# A minibinder against UPF0235 protein A2621_01495

The target is UPF0235 protein A2621_01495 from Alphaproteobacteria.

Target sequence: MSCSKKIFIYLTPKAAQEKIGGMLEKEGKLYIRVSVKAPPKEGEANAALISFLSKTWGMPKSHIQLLSGAQSRYKTLLVQDLKGKITLPSQQTSLEI

Starting binder: GLSPEEREKDAEVRRRIRELLKHLEGMTAVEAYREVKRIFREVGFTNVFLFNQYAEYVVLQVQ

Structure prediction before any mutation:
């Protein structure tokens, strides 16, 4: 059975790298900070955000929908089937280096 | 790769996070995020990259 979850994003466009990093607390909500290289114009940053999260979370773009904040850095996404797509990073041993 | 000291702290942080995950019911994303911060502070683990990854994971598990 599929599950949908609201995810709050604080998007930084025109960044040097695309990454997820850090959190921002605002008005009782917790935003995941995401950087994309695309400029903030004409939905380019929004499209880049969705593409980046699709790749990062291993899910189709159709499972990531922008619910609000098209013209704002503060965005709400609806994400389908996120459970099981994100895992705690494996502890690496020095022997693997 | 992590130094031996960092691996030891990472193991302790991961153990405490696994315990936190058992008690997420009724917790807000902000509360869960603050618990991860407290765990890192108490263990003395200062690896920002892993903090961000573990915080992301925990926050996304909150119902």
């Amino acid at each position: 059975m599929s599950c949908s979850k609201k995810i709050f994003i604080y998007l930084t466009p025109k960044a040097a790298q695309e990454k997820i990093g850090g959190m921002l607390e605002k008005e009782g909500k917790l935003y995941i900070r995401v950087s994309v290289k695309a400029p903030p114009k004409e939905g380019e940053a929004n499209a880049a955000l969705i593409s980046f999260l699709s790749k990062t979370w291993g899910m189709p773009k159709s499972h990531i929908q922008l619910l609000s904040g098209a013209q704002s850095r503060y965005k709400t996404l609806l994400v389908q089937d996120l459970k099981g797509k994100i895992t705690l990073p494996s502890q690496q041993t020095s022997l693997e280096i | 790769g992590l130094s031996p000291e960092e691996r030891e702290k990472d193991a302790e942080v991961r153990r405490r996070i696994r315990e936190l995950l058992k008690h997420l019911e009724g917790m807000t994303a902000v509360e869960a995020y603050r618990e991860v911060k407290r765990i890192f502070r108490e263990v003395g683990f200062t690896n920002v990259f892993l903090f961000n990854q573990y915080a992301e994971y925990v926050v996304l598990q909150v119902q």

All structures and binding outcomes here come from computation, not from experiment.

## Helix 1 and the binder's C-terminal region

The first change is R7->K, in the binder's helix 1, where arginine only grazes target Q91. Predicted affinity is about the same, so the starting design remains the incumbent, the design on which the next change is made and judged. Lysine finds no lasting contact, which suggests that the arginine's touch contributes little.

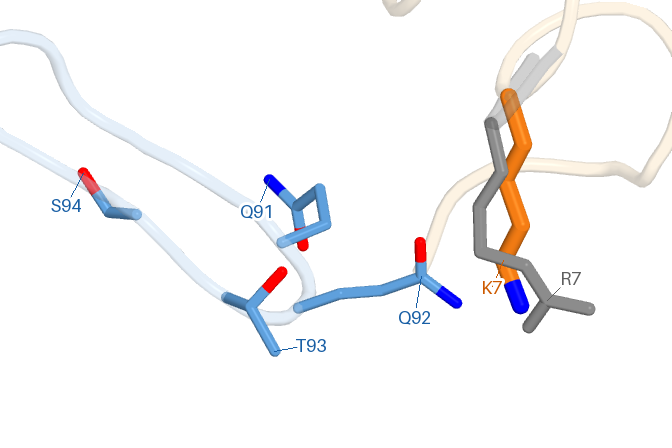
R7->K near target Q91, Q92, T93 and S94, with the old side chain gray, the new one orange and target residues blue. In every panel, a dashed line is a polar contact in that particular model; a bond that most other predictions lack is treated as absent in the text.

In helix 3, A55->P replaces an alanine that lightly brushes target M23. The modelled interface deteriorates sharply, and the variant cannot be placed on the target with confidence. Proline lacks the amide hydrogen needed for a helical hydrogen bond, so a distorted helix is a likelier cause than the loss of so faint a contact.

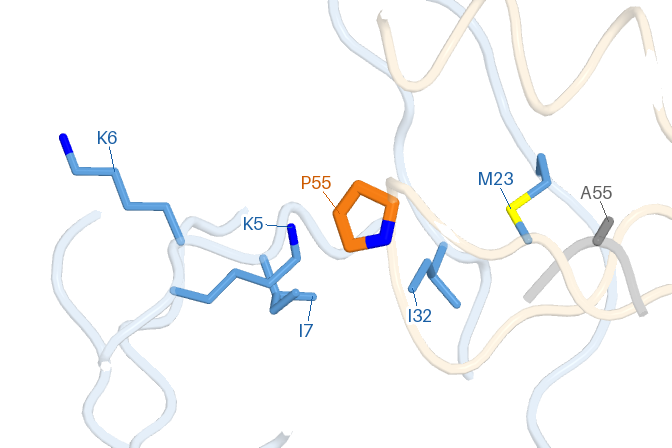
A55->P overlaid on the earlier design's pose, with target I7, M23 and I32.

V62->F alters the loop after helix 3, where valine makes a backbone hydrogen bond to target K5. The variant is inferior by the score. Phenylalanine hardly reaches K5, and the bond passes to binder Q61. Binder V59 gains target M23, but binder A29 and V30 lose target L30 and K29, respectively. The bulky ring may shift how the whole binder sits.

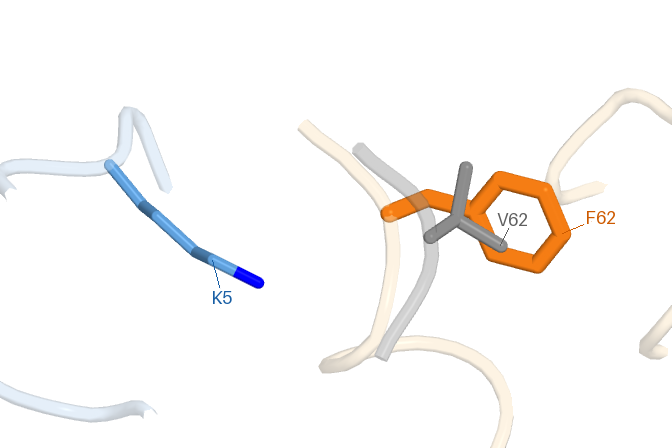
V62->F beside target K5.

R7->E reverses the charge of the helix 1 arginine that skims target Q91. The change is computed to be neutral. Like lysine, glutamate makes no persistent contact, so charge seems to matter little at this edge.

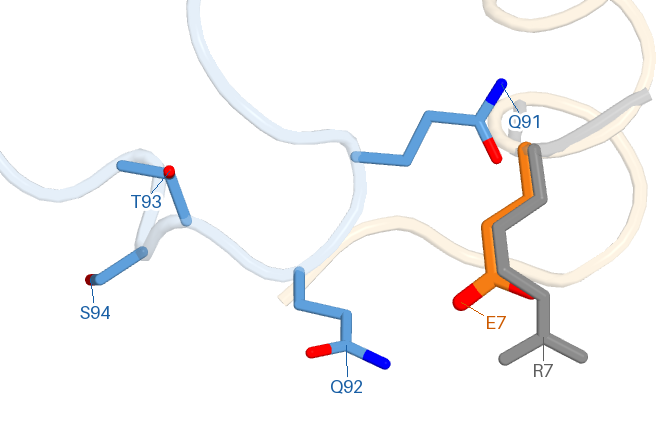
R7->E near target Q91, Q92, T93 and S94.

L60->M changes a helix 3 leucine nestled among target I7, I32, W57, L82 and I86. Predicted affinity falls. Methionine keeps these hydrophobic neighbours except I86, and binder V62 loses its backbone bond to target K5. Although similarly nonpolar, methionine is unbranched and more flexible, and it probably fits the hollow less snugly.

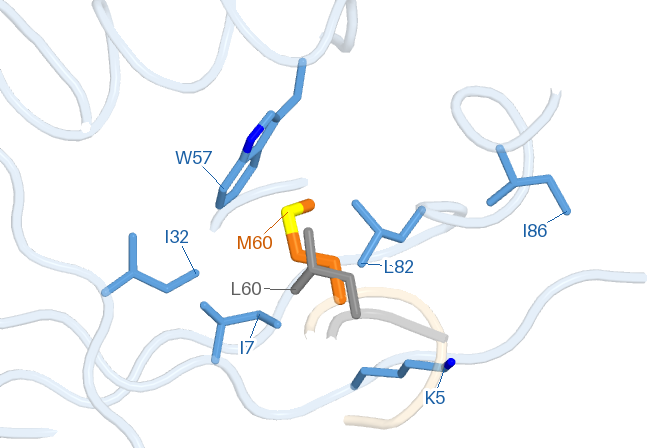
L60->M among target I7, I32, W57, L82 and I86.

L60->V puts a shorter side chain into the same hydrophobic cluster. This is computed to be unfavorable. Valine reaches only target L82 and I86. Binder V62 loses its backbone bond to target K5, while binder Q63 and Q61 form new ones to target K5 and K83. Together, the two variants suggest that the site rewards both leucine's reach and its shape.

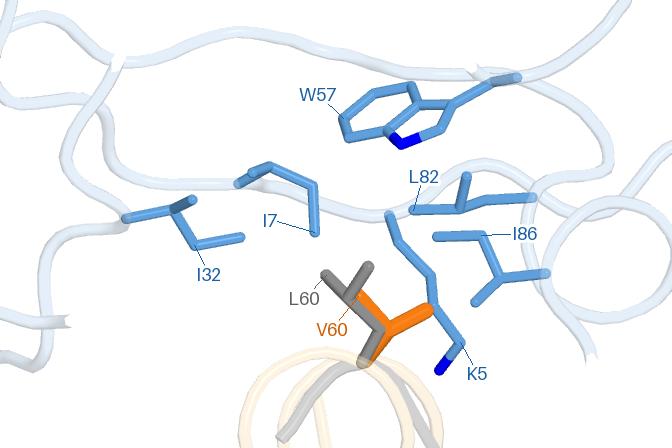
L60->V among target I7, I32, W57, L82 and I86.

Back in helix 1, R14->Q replaces an arginine that lies against target L88 and Q91 and hydrogen-bonds to the backbone of target P89. The variant is level with the incumbent by the score and is not kept. Glutamine has only a glancing contact with target S90. The contacts do not explain why giving up so much costs so little.

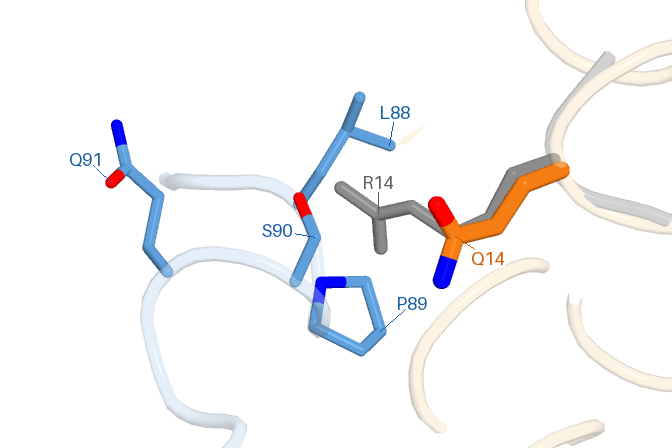
R14->Q beside target L88, P89, S90 and Q91.

One helical turn away, D10->Q replaces an aspartate in marginal contact with target Q91. Predicted affinity rises, and this variant becomes the incumbent. Glutamine rests against Q91 and hydrogen-bonds to the backbone of target S90 and Q92, while binder R18 gains contact with target L88. Glutamine is longer than aspartate and can donate hydrogen bonds as well as accept them, which probably suits this loop's exposed backbone.

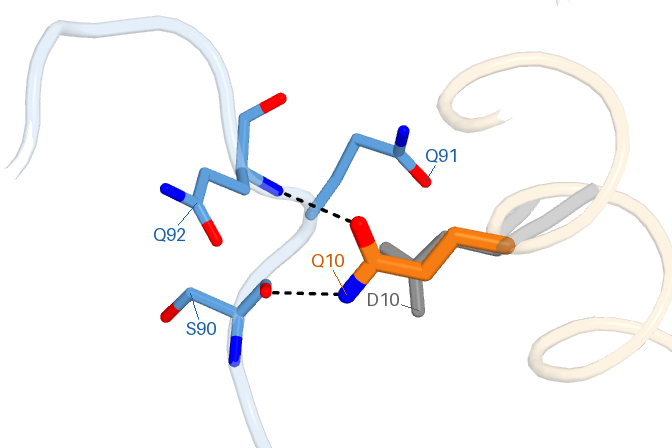
D10->Q beside target S90, Q91 and Q92.

## The target-facing sides of helices 2 and 3

Y33->R changes a helix 2 tyrosine that lies across target M23 and L30. The variant is far inferior by the score, and no reliable bound arrangement emerges. An aromatic ring offers a broad surface to these nonpolar strand residues, and a flexible, charged arginine is probably a poor cover for them.

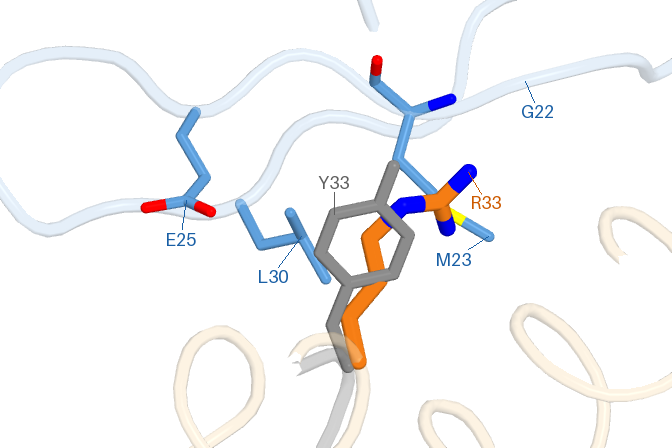
Y33->R overlaid on the earlier design's pose, with target G22, M23, E25 and L30.

In helix 3, E56->P replaces a glutamate that leans on target I20 and hydrogen-bonds to target W57. Predicted affinity falls steeply. Proline exchanges both partners for target M23. Binder N52 and V59 gain target G22 and M23, while binder R7 and V30 lose their contacts with target Q91 and K29. As at position 55, proline probably disturbs the helix.

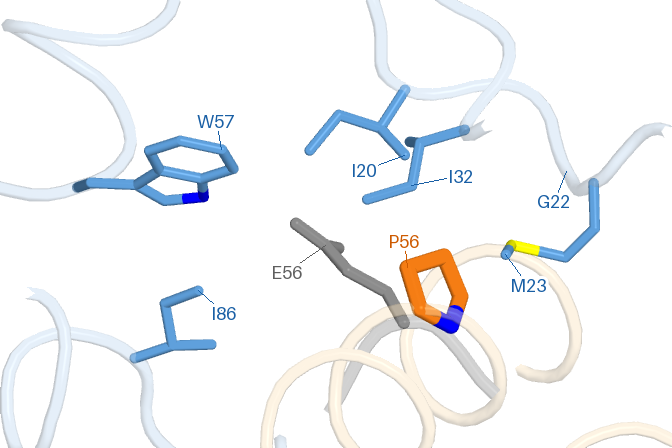
E56->P near target I20, M23 and W57.

Y54->M alters a helix 3 tyrosine resting on target L88 and P89. The modelled interface deteriorates. Methionine holds no stable contact, and helix 1 also loosens: binder R7 and Q10 lose contacts with target Q91, and binder R18 leaves target L88. Aromatic rings stack well on proline, and this one may steady the target loop that helix 1 meets.

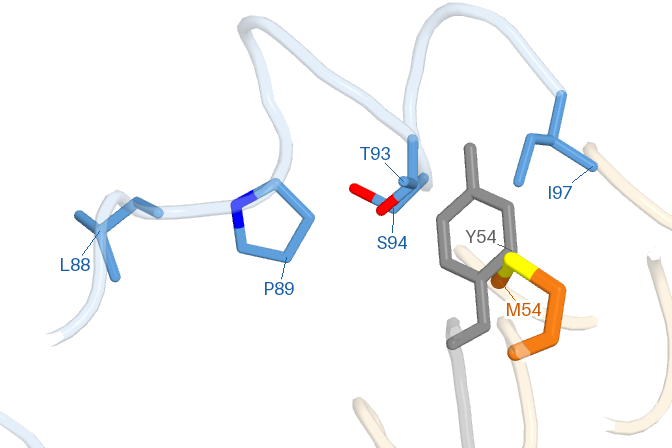
Y54->M near target L88 and P89.

N52->E changes a helix 3 asparagine that sits against target G21. Predicted affinity holds about steady, and the incumbent stays. Glutamate spans both G21 and G22 of the target, but the added contact apparently brings no net benefit, perhaps because glycines offer its charge no partner.

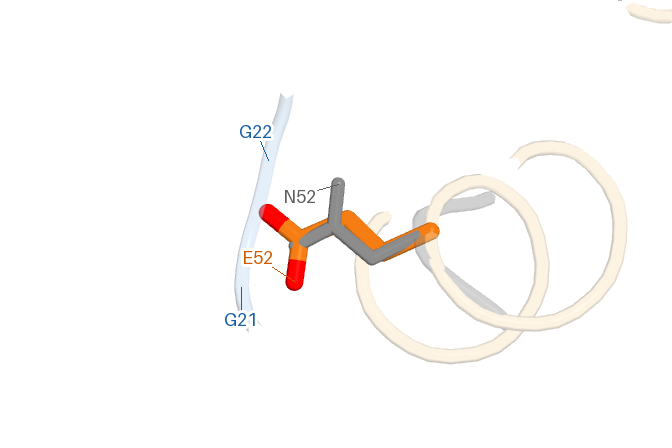
N52->E beside target G21 and G22.

N52->S instead shortens that asparagine over target G21. The change is computed to be unfavorable. Serine scarcely reaches target G21 and G22. Since asparagine and glutamate fare alike, this position seems to need enough length to meet the glycine backbone more than any particular charge.

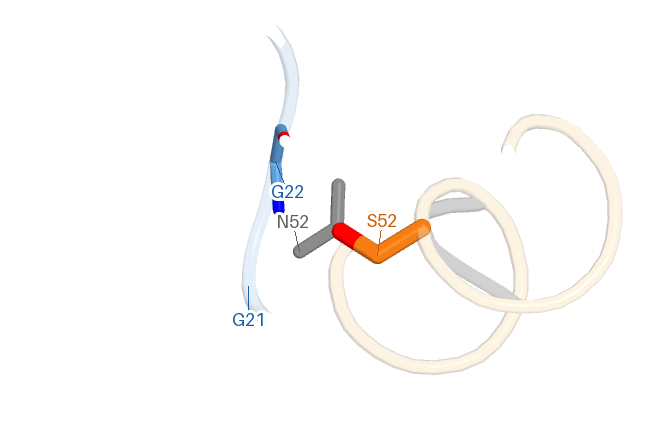
N52->S beside target G21 and G22.

In helix 2, A29->R replaces an alanine in contact with target L30. The modelled interface improves, and the new incumbent carries R29 alongside Q10. Arginine keeps the L30 contact and adds a hydrogen bond to the backbone of target K6. Its nonpolar stem probably does alanine's job while its tip reaches a strand that alanine cannot.

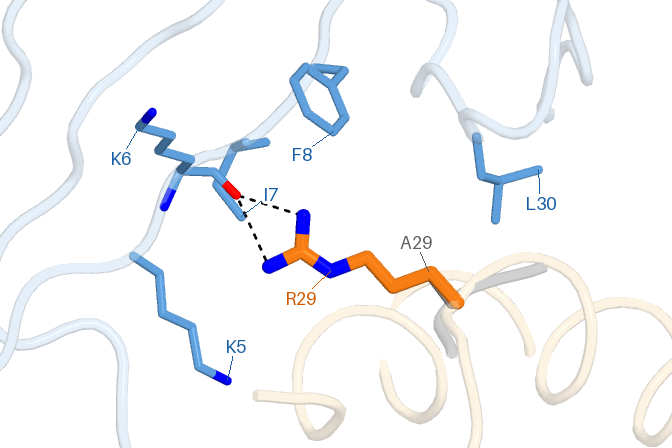
A29->R near target K5, K6, F8 and L30.

Further along helix 2, R34->K changes an arginine that forms a salt bridge with target E25. The variant roughly ties with the incumbent by the score and is set aside. Lysine only brushes E25, binder V30 loses target K29 and L30, and binder R7 loses its backbone bond to target Q91. These losses do not account for the tie, though it suggests the salt bridge is dispensable.

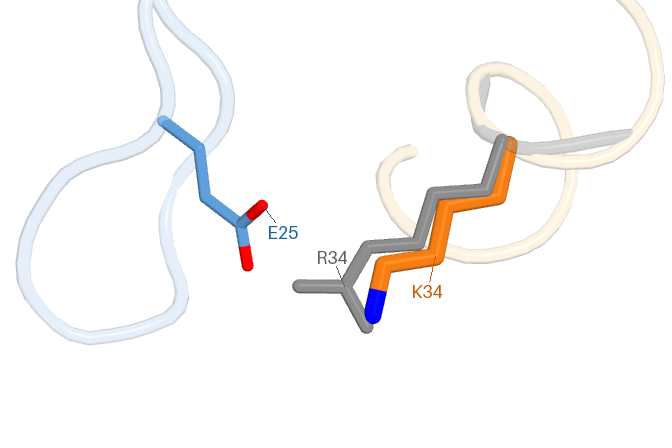
R34->K beside target E25.

E56->L returns to the helix 3 glutamate that touches target I20 and hydrogen-bonds to target W57. The change is computed to be favorable and joins Q10 and R29 in the incumbent. Leucine gives up the bond but settles against target I20, M23 and I32. Binder R7, R18 and L60 lose contacts with target Q91, L88 and I7, respectively. Covering the nonpolar patch without burying a charge probably outweighs those losses, and leucine, unlike proline, suits a helix.

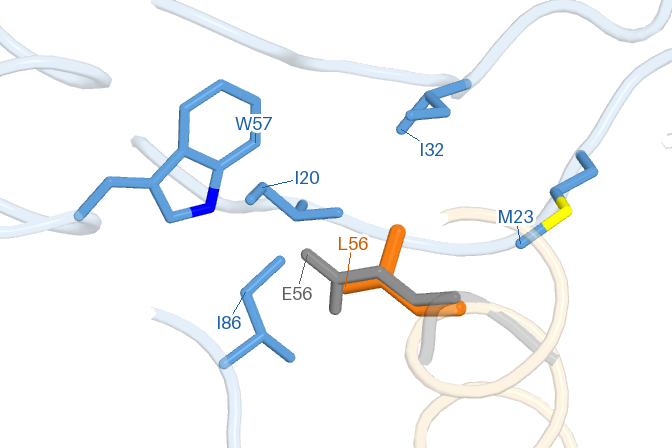
E56->L among target I20, M23, I32 and W57.

## The N-terminal edge of helix 1

E8->T replaces a helix 1 glutamate that has no regular partner on the target. Predicted affinity is essentially unchanged, so E8 stays. Threonine finds no partner either, as expected for a position outside the interface. Binder R29 comes near the like charge of target K5, with no evident net cost.

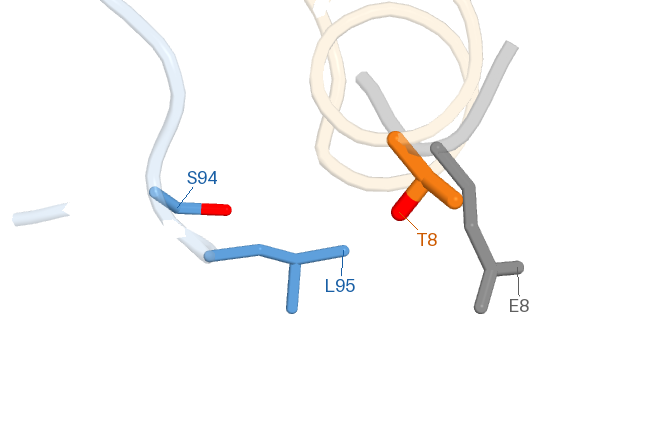
E8->T near target S94 and L95.

R7->K is now made on the current incumbent, where the arginine grazes target S94. The modelled interface is about as good as before, and R7 is retained. Lysine makes only a fleeting contact with target Q91, again suggesting that this side chain contributes little.

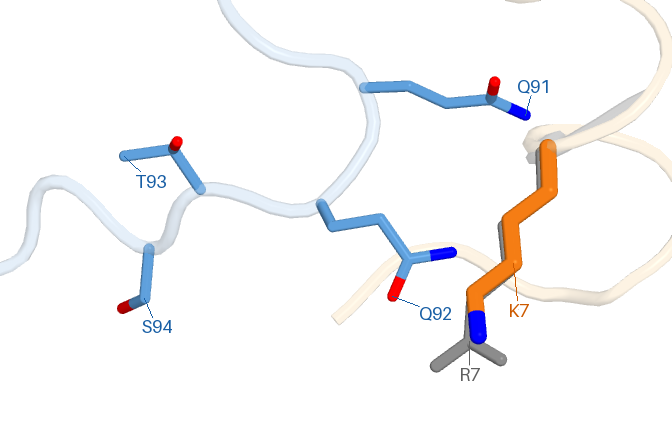
R7->K on the current incumbent, near target Q91, Q92, T93 and S94.

## The whole interface

The best design carries D10->Q/A29->R/E56->L. It is far superior to the starting binder by the score, and its interface is predicted with confidence.

Final binder: GLSPEEREKQAEVRRRIRELLKHLEGMTRVEAYREVKRIFREVGFTNVFLFNQYALYVVLQVQ

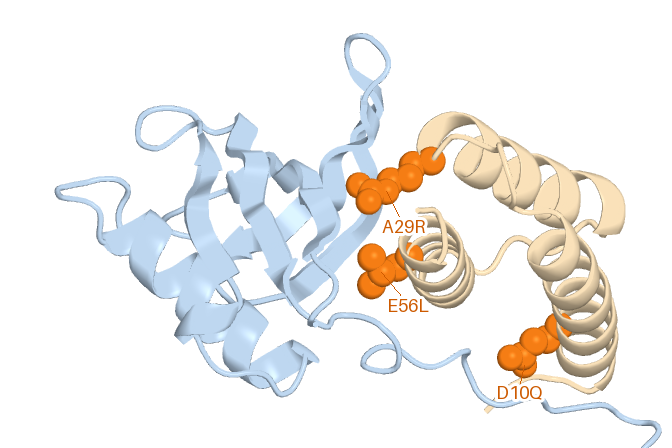
The final complex, with the target pale blue, the binder pale orange and side chains that differ from the start as orange spheres.

The predictions favor a binder that covers the target's nonpolar surfaces with well-fitted side chains. On helix 3, that means leucine at 56 against target I20, M23 and I32, leucine at 60 against target I32, L82 and I86, and tyrosine at 54 on target L88 and P89. On helix 2, it means tyrosine at 33 over target M23 and L30. Binder V30, Q53, Y57 and V59 also line the interface, but no variant tests them.

Around this core, the predictions favor polar side chains long enough to reach the target's backbone: glutamine at 10 for the loop around target S90, arginine at 29 for target K6, and asparagine or glutamate at 52 for the glycines. Binder positions 7, 8, 14 and 34 tolerate the changes tried, even where a hydrogen bond or salt bridge disappears. The predictions argue against proline within helix 3, arginine at 33, methionine at 54, serine at 52, methionine or valine at 60, and a bulky phenylalanine at 62.